Designing a minibinder against an M48 peptidase

An arginine on a loop of the target, an M48 family peptidase from Segatella copri, offers a binder both a positive charge to pair with and a long side chain to lean on. Around it lie more basic residues, several histidines and a hydrophobic patch. All structures and binding outcomes here are model predictions, and experiments might show something different.

Target sequence: MNKEIVGKVVLKYPHSLSEQTAIATILSDCDKEISSLEEKMNLKSGGFSIREMKTRWGSCNQRTHKLLFNLELAKKPQPCIEYVVVHELAHIVSKNHDTQFKAVLDKHLPLWEKYKNELNEFII

Starting binder, a minibinder of 90 residues: QSPYEVSQRNKNLLVKDAAKIVGRKLSKNEKIDAKNAFNEFVDDSPEEALRKIRKAGKEAGYSDKVVKEFHKKFLKYQKEMLKAGKRYIN

Here is the predicted structure of the unmutated complex.
Amino acid sequence: MNKEIVGKVVLKYPHSLSEQTAIATILSDCDKEISSLEEKMNLKSGGFSIREMKTRWGSCNQRTHKLLFNLELAKKPQPCIEYVVVHELAHIVSKNHDTQFKAVLDKHLPLWEKYKNELNEFII
Amino acid sequence: QSPYEVSQRNKNLLVKDAAKIVGRKLSKNEKIDAKNAFNEFVDDSPEEALRKIRKAGKEAGYSDKVVKEFHKKFLKYQKEMLKAGKRYIN
Repeated sequence: MNKEIVGKVVLKYPHSLSEQTAIATILSDCDKEISSLEEKMNLKSGGFSIREMKTRWGSCNQRTHKLLFNLELAKKPQPCIEYVVVHELAHIVSKNHDTQFKAVLDKHLPLWEKYKNELNEFII
Repeated sequence: QSPYEVSQRNKNLLVKDAAKIVGRKLSKNEKIDAKNAFNEFVDDSPEEALRKIRKAGKEAGYSDKVVKEFHKKFLKYQKEMLKAGKRYIN
């Protein structure tokens, strides 16, 4: 399977023009969402990448603060997407799910536990 | 155990194995790098993960022997993580 890199999105197969348009829309939406939340939370990530993943919705590199998001998030309700982005940005403040981490989530997305639970109900 | 708990356990075990492989206590950054490698490569094929681990290991100055042993342990924990079968958030 050939890999194709379209900006910050890593793809495993050739894409039609309609799929390329959808991918460009996903990338634009993610960039706007991440930038907006960085400003709101007064945090600076090390950038982001998007890829298909079987094991996770997202991650944050603890040395570079580069974020990684699952392409499948594009299919989820917007509040769940926002939760994953806020969650990974909060890891810039604390690497563990401790009191400090949760305080960041409580401040910036008070309903985060609701969206966490909704996201946990999805199956790959 | 939730997939998150499995992931945390596997990363901690991988760090312990890495210390045994290198034969000394790992620095804070080395522990972080081992966990980052797991997070970043767990969804790659075994072959792709090896290529990425070799690159990272060479840049960090590890011997080929250390890299190969680390990859062997990585594959063990990768297999266990994929058996969990659900996505989680770190």

The binder meets the target mainly through helix 2, the loop after it, and the tail that follows helix 4. Each candidate makes its changes to the current lead, which at first is the starting binder.

1. How does R87M+I89A stack up against the current lead? Roughly level in predicted binding, so the lead stays. In the binder's tail, R87 hydrogen-bonds to the target's M53 backbone and lies along K54 to W57, E72 and I124, whereas methionine touches only T55 and R56. Alanine at 89 keeps the target's H87 but loses Y83 and V84. The contacts do not explain why these losses cost so little.

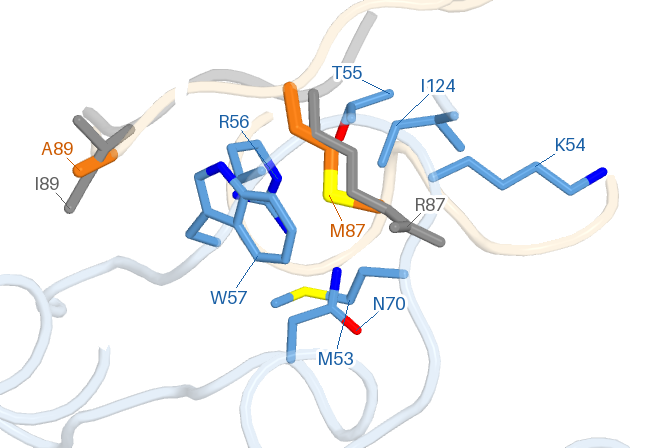
R87M+I89A near the target's M53 to W57 and I124, with old side chains gray, new ones orange and target residues blue. Here and below, any dashes link polar atoms that lie close in one sampled model; the description keeps to bonds found in a majority of the models.

2. Is it true that D33Y+I89W is predicted to bind more poorly than the current lead? Yes, far more poorly, and the model cannot place it reliably. Tyrosine removes the charge by which D33, on helix 2, pairs with the target's R63. Tryptophan may also be too large for the patch that I89 touches.

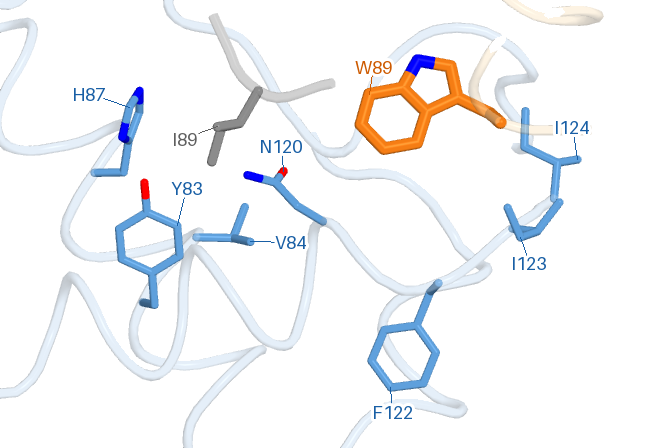
I89W laid onto the earlier design's pose, near the target's Y83, V84 and H87.

3. Might D43T+N90K make this a weaker binder? Yes, much weaker by prediction, with no dependable pose. The binder's loop residue D43 forms a salt bridge with the target's R56 and hydrogen-bonds to T55 and the backbone of K54 and T55. Threonine lacks that charge, while lysine replaces the terminal N90, which bonds to the target's G58 backbone, with a positive side chain near R56.

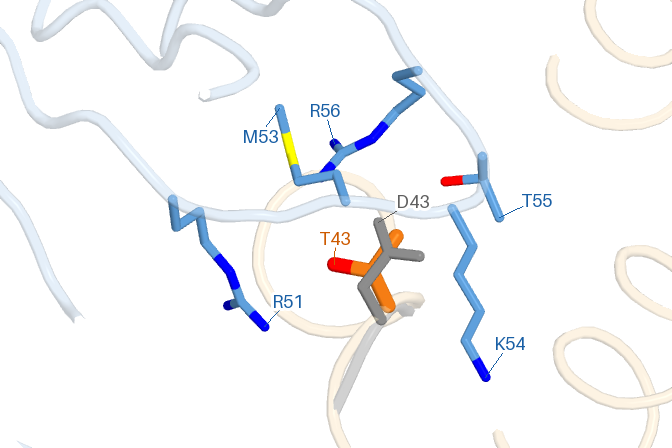
D43T laid onto the earlier design's pose, beside the target's R51 and M53 to R56.

4. Where does N29T+G85W stand against the current lead? Behind it in predicted binding, with an uncertain pose. N29 on helix 2 hydrogen-bonds to the target's R63, which threonine may not reach. G85 only grazes the target's I124, and tryptophan could restrict the tail's flexibility there.

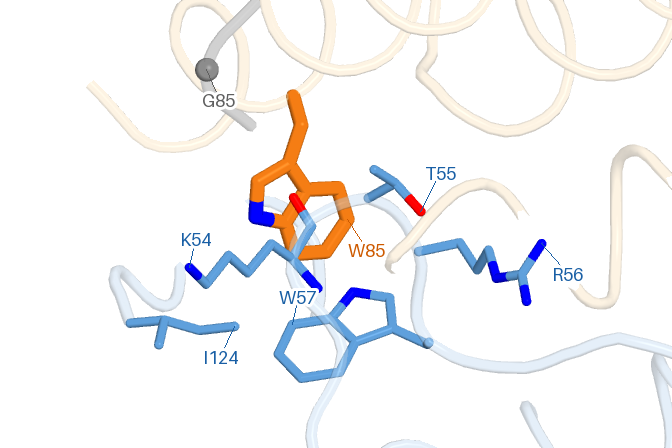
G85W with the target's K54 to W57 and I124.

5. Would a colleague be right to expect poorer binding from K52H+M81Y? Yes, the prediction is poorer, and no pose is convincing. K52 on helix 3 sits near the target's positive K3 and R51, so histidine should ease repulsion. M81 on helix 4 merely brushes the target's T55. These contacts leave the decline unexplained.

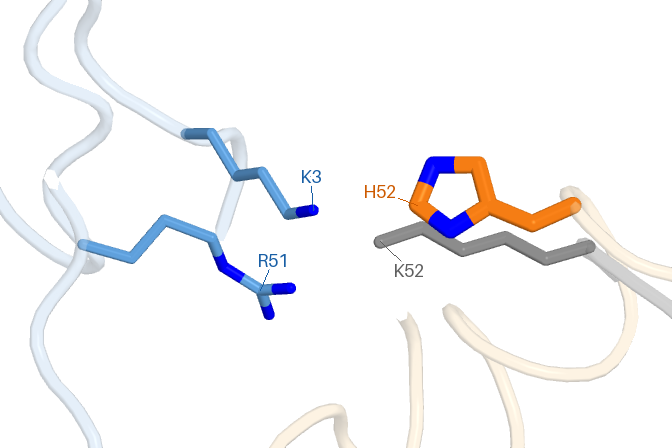
K52H with the target's K3 and R51.

6. Does E48H+R87K weaken the binder? Yes, it is modelled as weaker, and its placement is unsure. Histidine removes the negative charge that links E48, on helix 3, to the target's K3. Lysine keeps the positive charge at 87 but has fewer hydrogen-bonding options than arginine. Either change could be responsible.

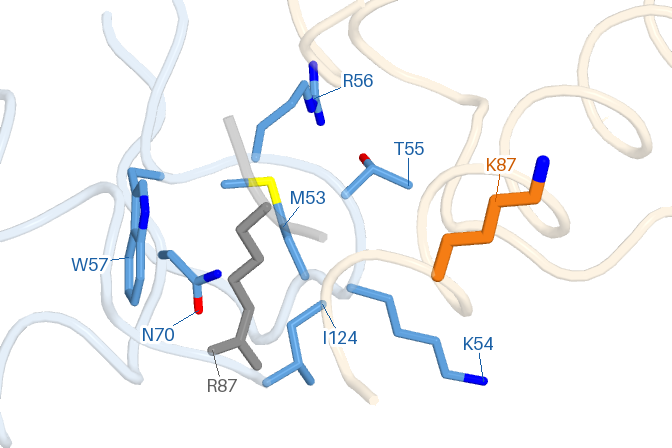
R87K laid onto the earlier design's pose, near the target's M53 to W57 and I124.

7. How does I32N+D43R compare with the current lead? Its predicted binding falls far behind, and it finds no settled position. Asparagine makes polar the helix 2 side chain that rests against the target's R63. Arginine at 43 reverses the charge facing the target's R56, probably turning attraction into repulsion.

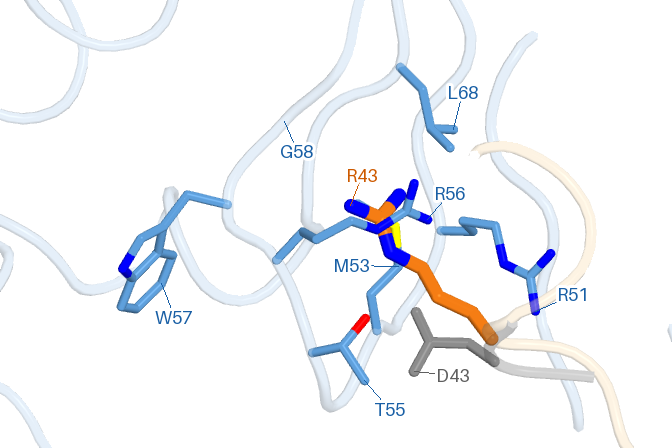
D43R laid onto the earlier design's pose, near the target's R51, T55 and R56.

8. Is it fair to suspect that R87V+N90S binds more poorly? No, it is predicted to bind more strongly, and it becomes the current lead. Valine gives up arginine's bond to the target's M53 but still lies against T55, R56 and W57. Serine preserves the bonds to the target's G58, H91 and H97 and adds contact with R56. Compact, uncharged side chains may suit this basic loop, though neither change is tested alone.

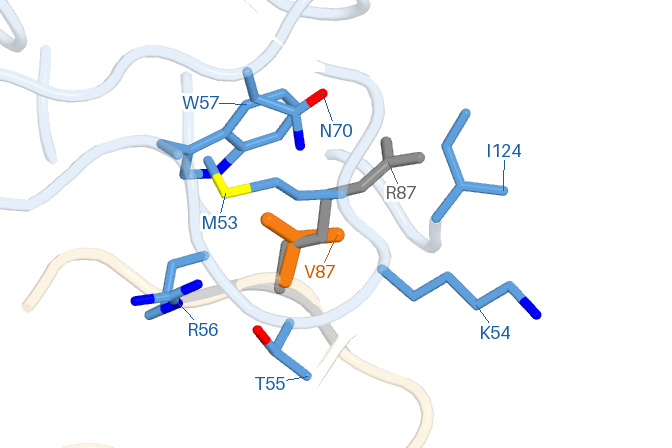
R87V with the target's M53 to W57 and I124.

9. Could A18L+I89F leave the binder weaker? Not weaker; stronger, in fact, according to the model, and both changes are carried forward. I89 touches the target's V84 and H87, while phenylalanine settles against W57, Y83, K116 and L119, a largely hydrophobic surface suited to a flat ring. New hydrogen bonds also reach the target's H87, N96 and H97. Position 18, on helix 1, makes no lasting target contact, so the ring is the likelier contributor.

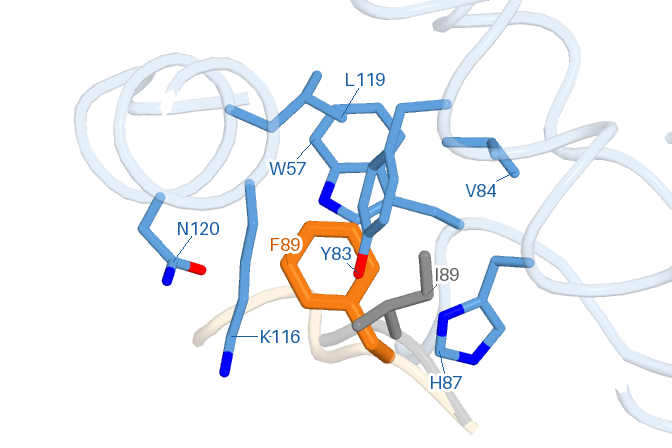
I89F among the target's W57, Y83, V84, H87, K116 and L119.

10. How does V22L+Y88H measure up to the current lead? It trails in predicted binding. The tail's Y88 pairs backbone to backbone with the target's T55 and W57 and rests on T55 and R56. Histidine keeps the pairing but trades packing on T55 for a hydrogen bond, perhaps covering the loop less well. Position 22, on helix 1, has no steady target contact either way.

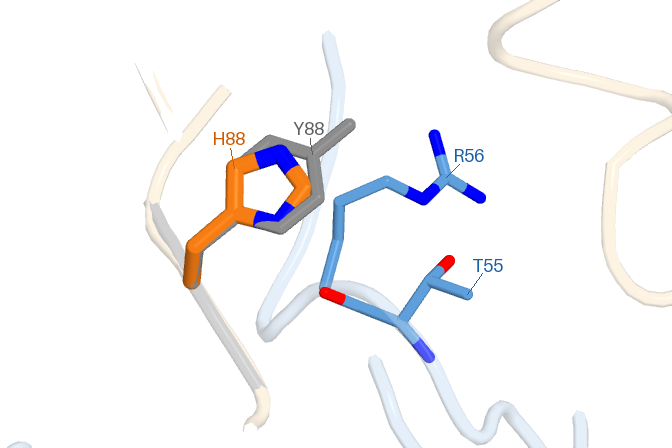
Y88H with the target's T55 and R56.

11. Is D33E+D44I, as one might wonder, a poorer binder than the current lead? Yes, much poorer in the model, which yields no trustworthy pose. Glutamate keeps the charge facing the target's R63 but lengthens the side chain, possibly spoiling the geometry. Isoleucine cannot make the salt bridge between the binder's loop residue D44 and the target's R51.

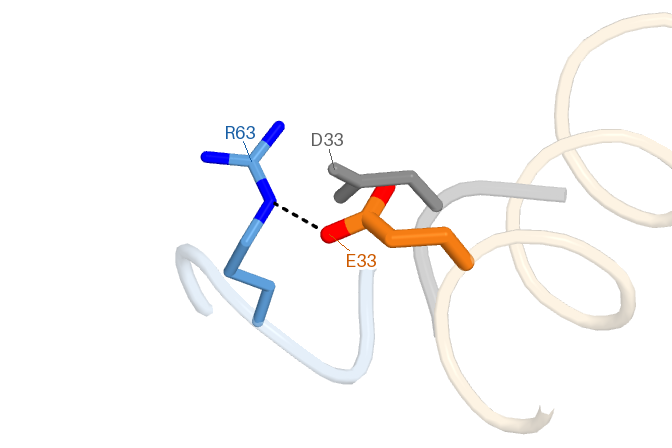
D33E with the target's R63.

12. Would D43W+L82F make for weaker binding? Yes, far weaker as computed, with the pose unresolved. Tryptophan puts a bulky neutral ring where aspartate ties together the target's K54, T55 and R56. L82 on helix 4 scarcely meets the target's T55, so the loss of D43 seems the more probable cause.

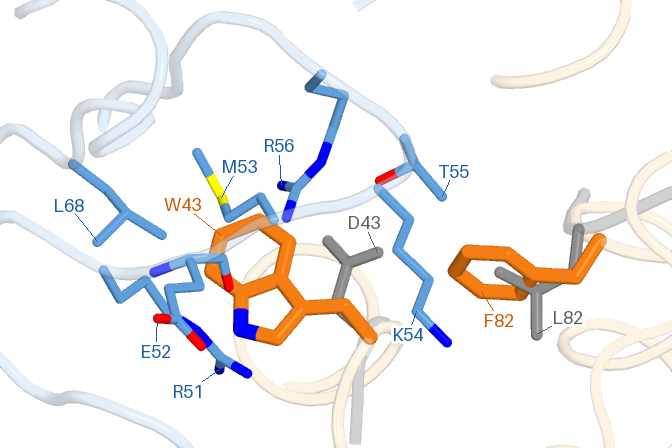
D43W+L82F laid onto the earlier design's pose, beside the target's R51 to R56.

13. Where does N36D+K52N+A84L land relative to the current lead? Ahead of it in predicted binding, so it takes over as lead. On helix 2, aspartate at 36 loses asparagine's hydrogen bond to the target's N61 but bonds to the backbone of R63 as well as Q62. N52 removes a positive charge near the target's K3 and R51, and position 84 makes no steady contact. A more negative binder plausibly suits this surface, but the changes cannot be credited separately.

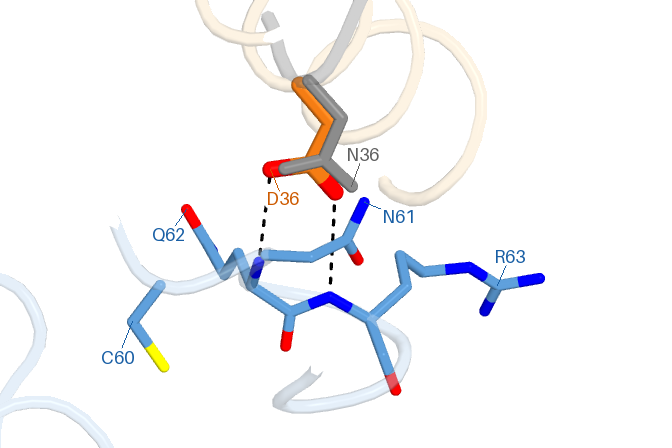
N36D with the target's C60 to R63.

14. Is it true that D33F+V87T+Y88F binds less well than the current lead? Yes, far less well by prediction. T87 and F88 retain most of the tail's contacts, although the target's I124 is no longer touched from 87. Phenylalanine at 33 loses the salt bridge with the target's R63, and the binder's N29 lets go of that arginine too. This suggests that the damage lies mainly along helix 2.

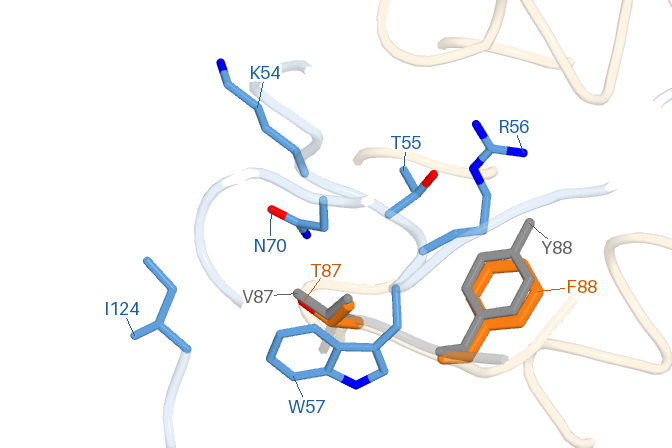
V87T+Y88F with the target's K54 to W57 and I124.

15. Might D36Y+L82F+S90Q weaken the binder? Yes, the computed drop is large. Tyrosine at 36 only skims the target's N61 and loses the bonds to the Q62 and R63 backbone, while the binder's N29 also leaves R63. Glutamine at 90 gains contact with the target's S59 but drops the bond to G58. F82 adds contact with the target's T55, which apparently cannot offset the missing hydrogen bonds.

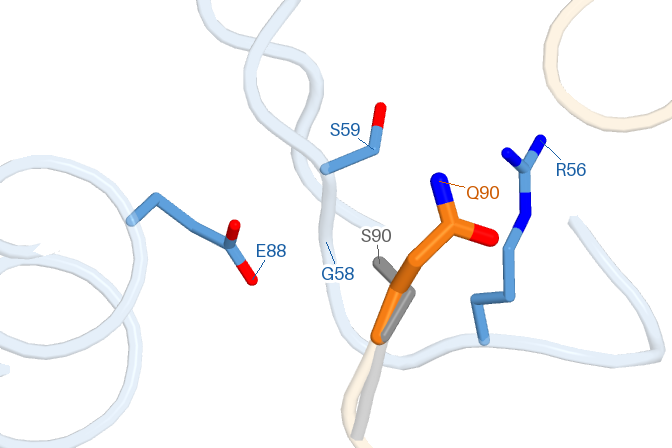
S90Q with the target's R56, G58, S59 and E88.

16. How does D33E+Y88K stack up against the current lead? Far behind in predicted binding, with no reliable placement. Glutamate again lengthens the acid that faces the target's R63. Lysine replaces the ring lying on the target's R56 with a like charge, which would be expected to repel it.

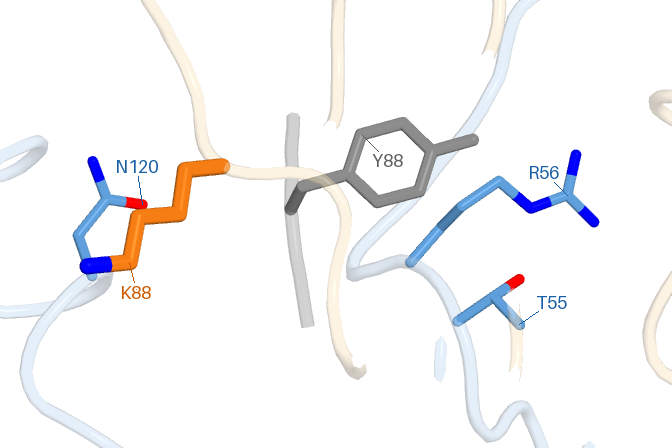
Y88K with the target's T55, R56 and N120.

17. Would someone be right to think E40W+D43H binds more poorly? Yes, it is predicted to bind much more poorly, and its pose is in doubt. E40 on helix 2 bonds through its backbone to the target's R51, and tryptophan adds bulk there while removing a negative charge. Histidine at 43, like the earlier substitutes, lacks the carboxylate that pairs with the target's R56.

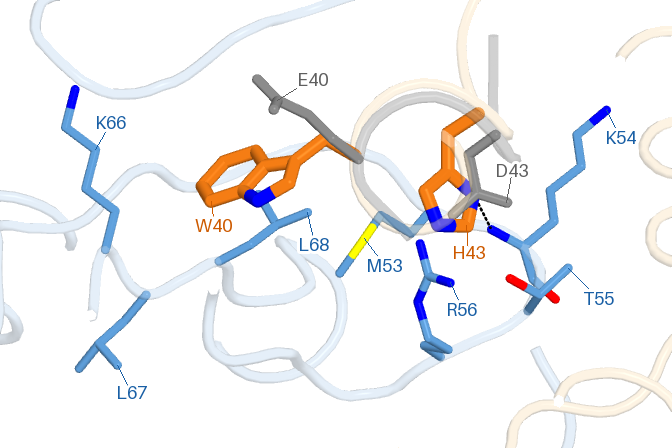
E40W+D43H with the target's M53 to R56 and K66 to L68.

18. Does I32L+E48R make this a weaker binder? Yes, weaker in the model. Leucine at 32 keeps contact with the target's R63 but loses Q62, and the binder's N29 releases R63, although D36 gains a salt bridge to it. E48 only just reaches the target's K12, whereas arginine brings a positive charge against K3. Both looser packing and repulsion could contribute.

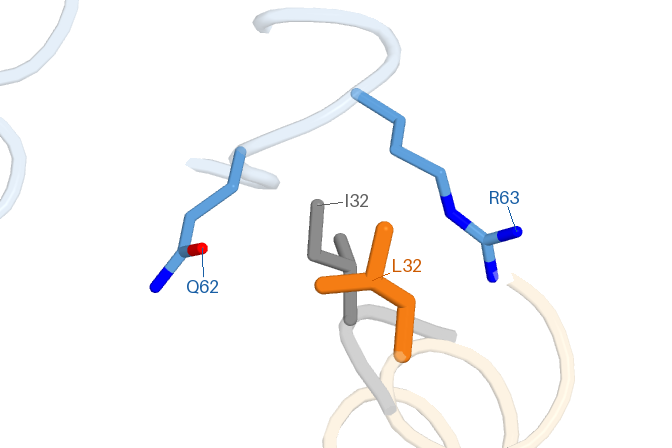
I32L with the target's Q62 and R63.

19. How does D36N+Y88H compare with the current lead? Behind it in predicted binding, so the lead stays. Asparagine regains the hydrogen bond to the target's N61 but gives up the one to the R63 backbone. Histidine keeps the tail's backbone pairing and this time still rests on the target's T55. Since Y88H also appears in the weaker candidate 10, the decline cannot be pinned on position 36.

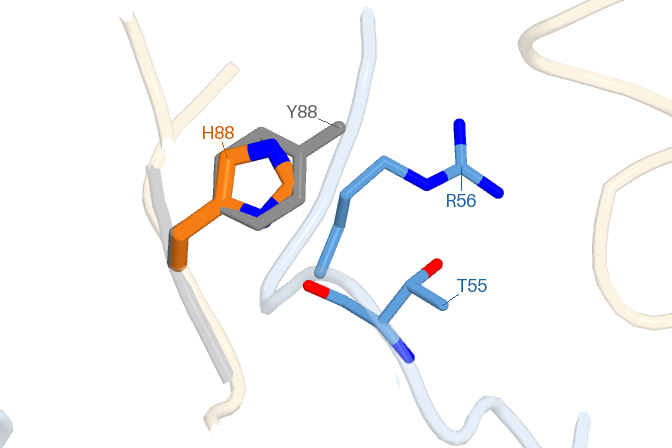
Y88H beside the target's T55 and R56.

The best design overall is candidate 13, which carries A18L+N36D+K52N+A84L+R87V+I89F+N90S. It is predicted to bind far better than the starting binder, and its modelled interface is confident.

Final sequence: QSPYEVSQRNKNLLVKDLAKIVGRKLSKNEKIDAKDAFNEFVDDSPEEALRNIRKAGKEAGYSDKVVKEFHKKFLKYQKEMLKLGKVYFS

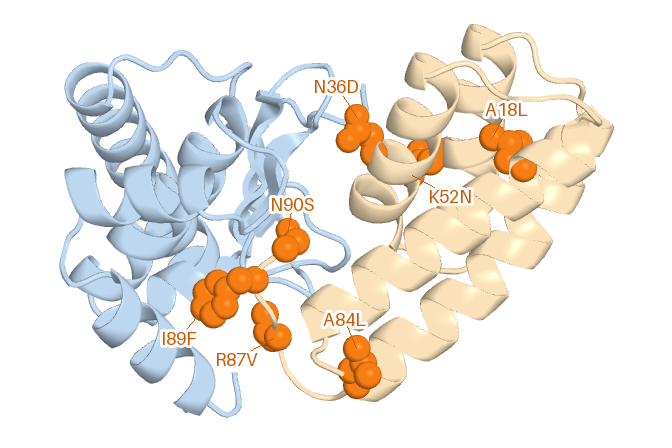
The whole final complex, with the target pale blue, the binder pale orange and side chains that differ from the start as orange spheres.

What does this target want from a binder? The predictions favor short acids facing its arginines: the binder's D43 at R56, D33 at R63 and D44 at R51. Every candidate that replaces one of these is predicted to bind far worse, even with glutamate at 33, though each also carries other changes. On helix 2, the favored design pairs aspartate at 36 with the target's Q62 and R63 backbone, while the binder's N29 and I32 lie against R63.

In the binder's tail, the predictions favor a compact hydrophobic residue at 87, tyrosine at 88 over the target's T55 and R56, and phenylalanine at 89 against W57, Y83, K116 and L119. A small serine at 90 bonds to the target's G58 and, through its backbone, to H87, H91 and H97. They weigh against new positive charges near the target's K3 and R56, bulky rings at binder positions 33, 36 and 43, and long side chains at 90.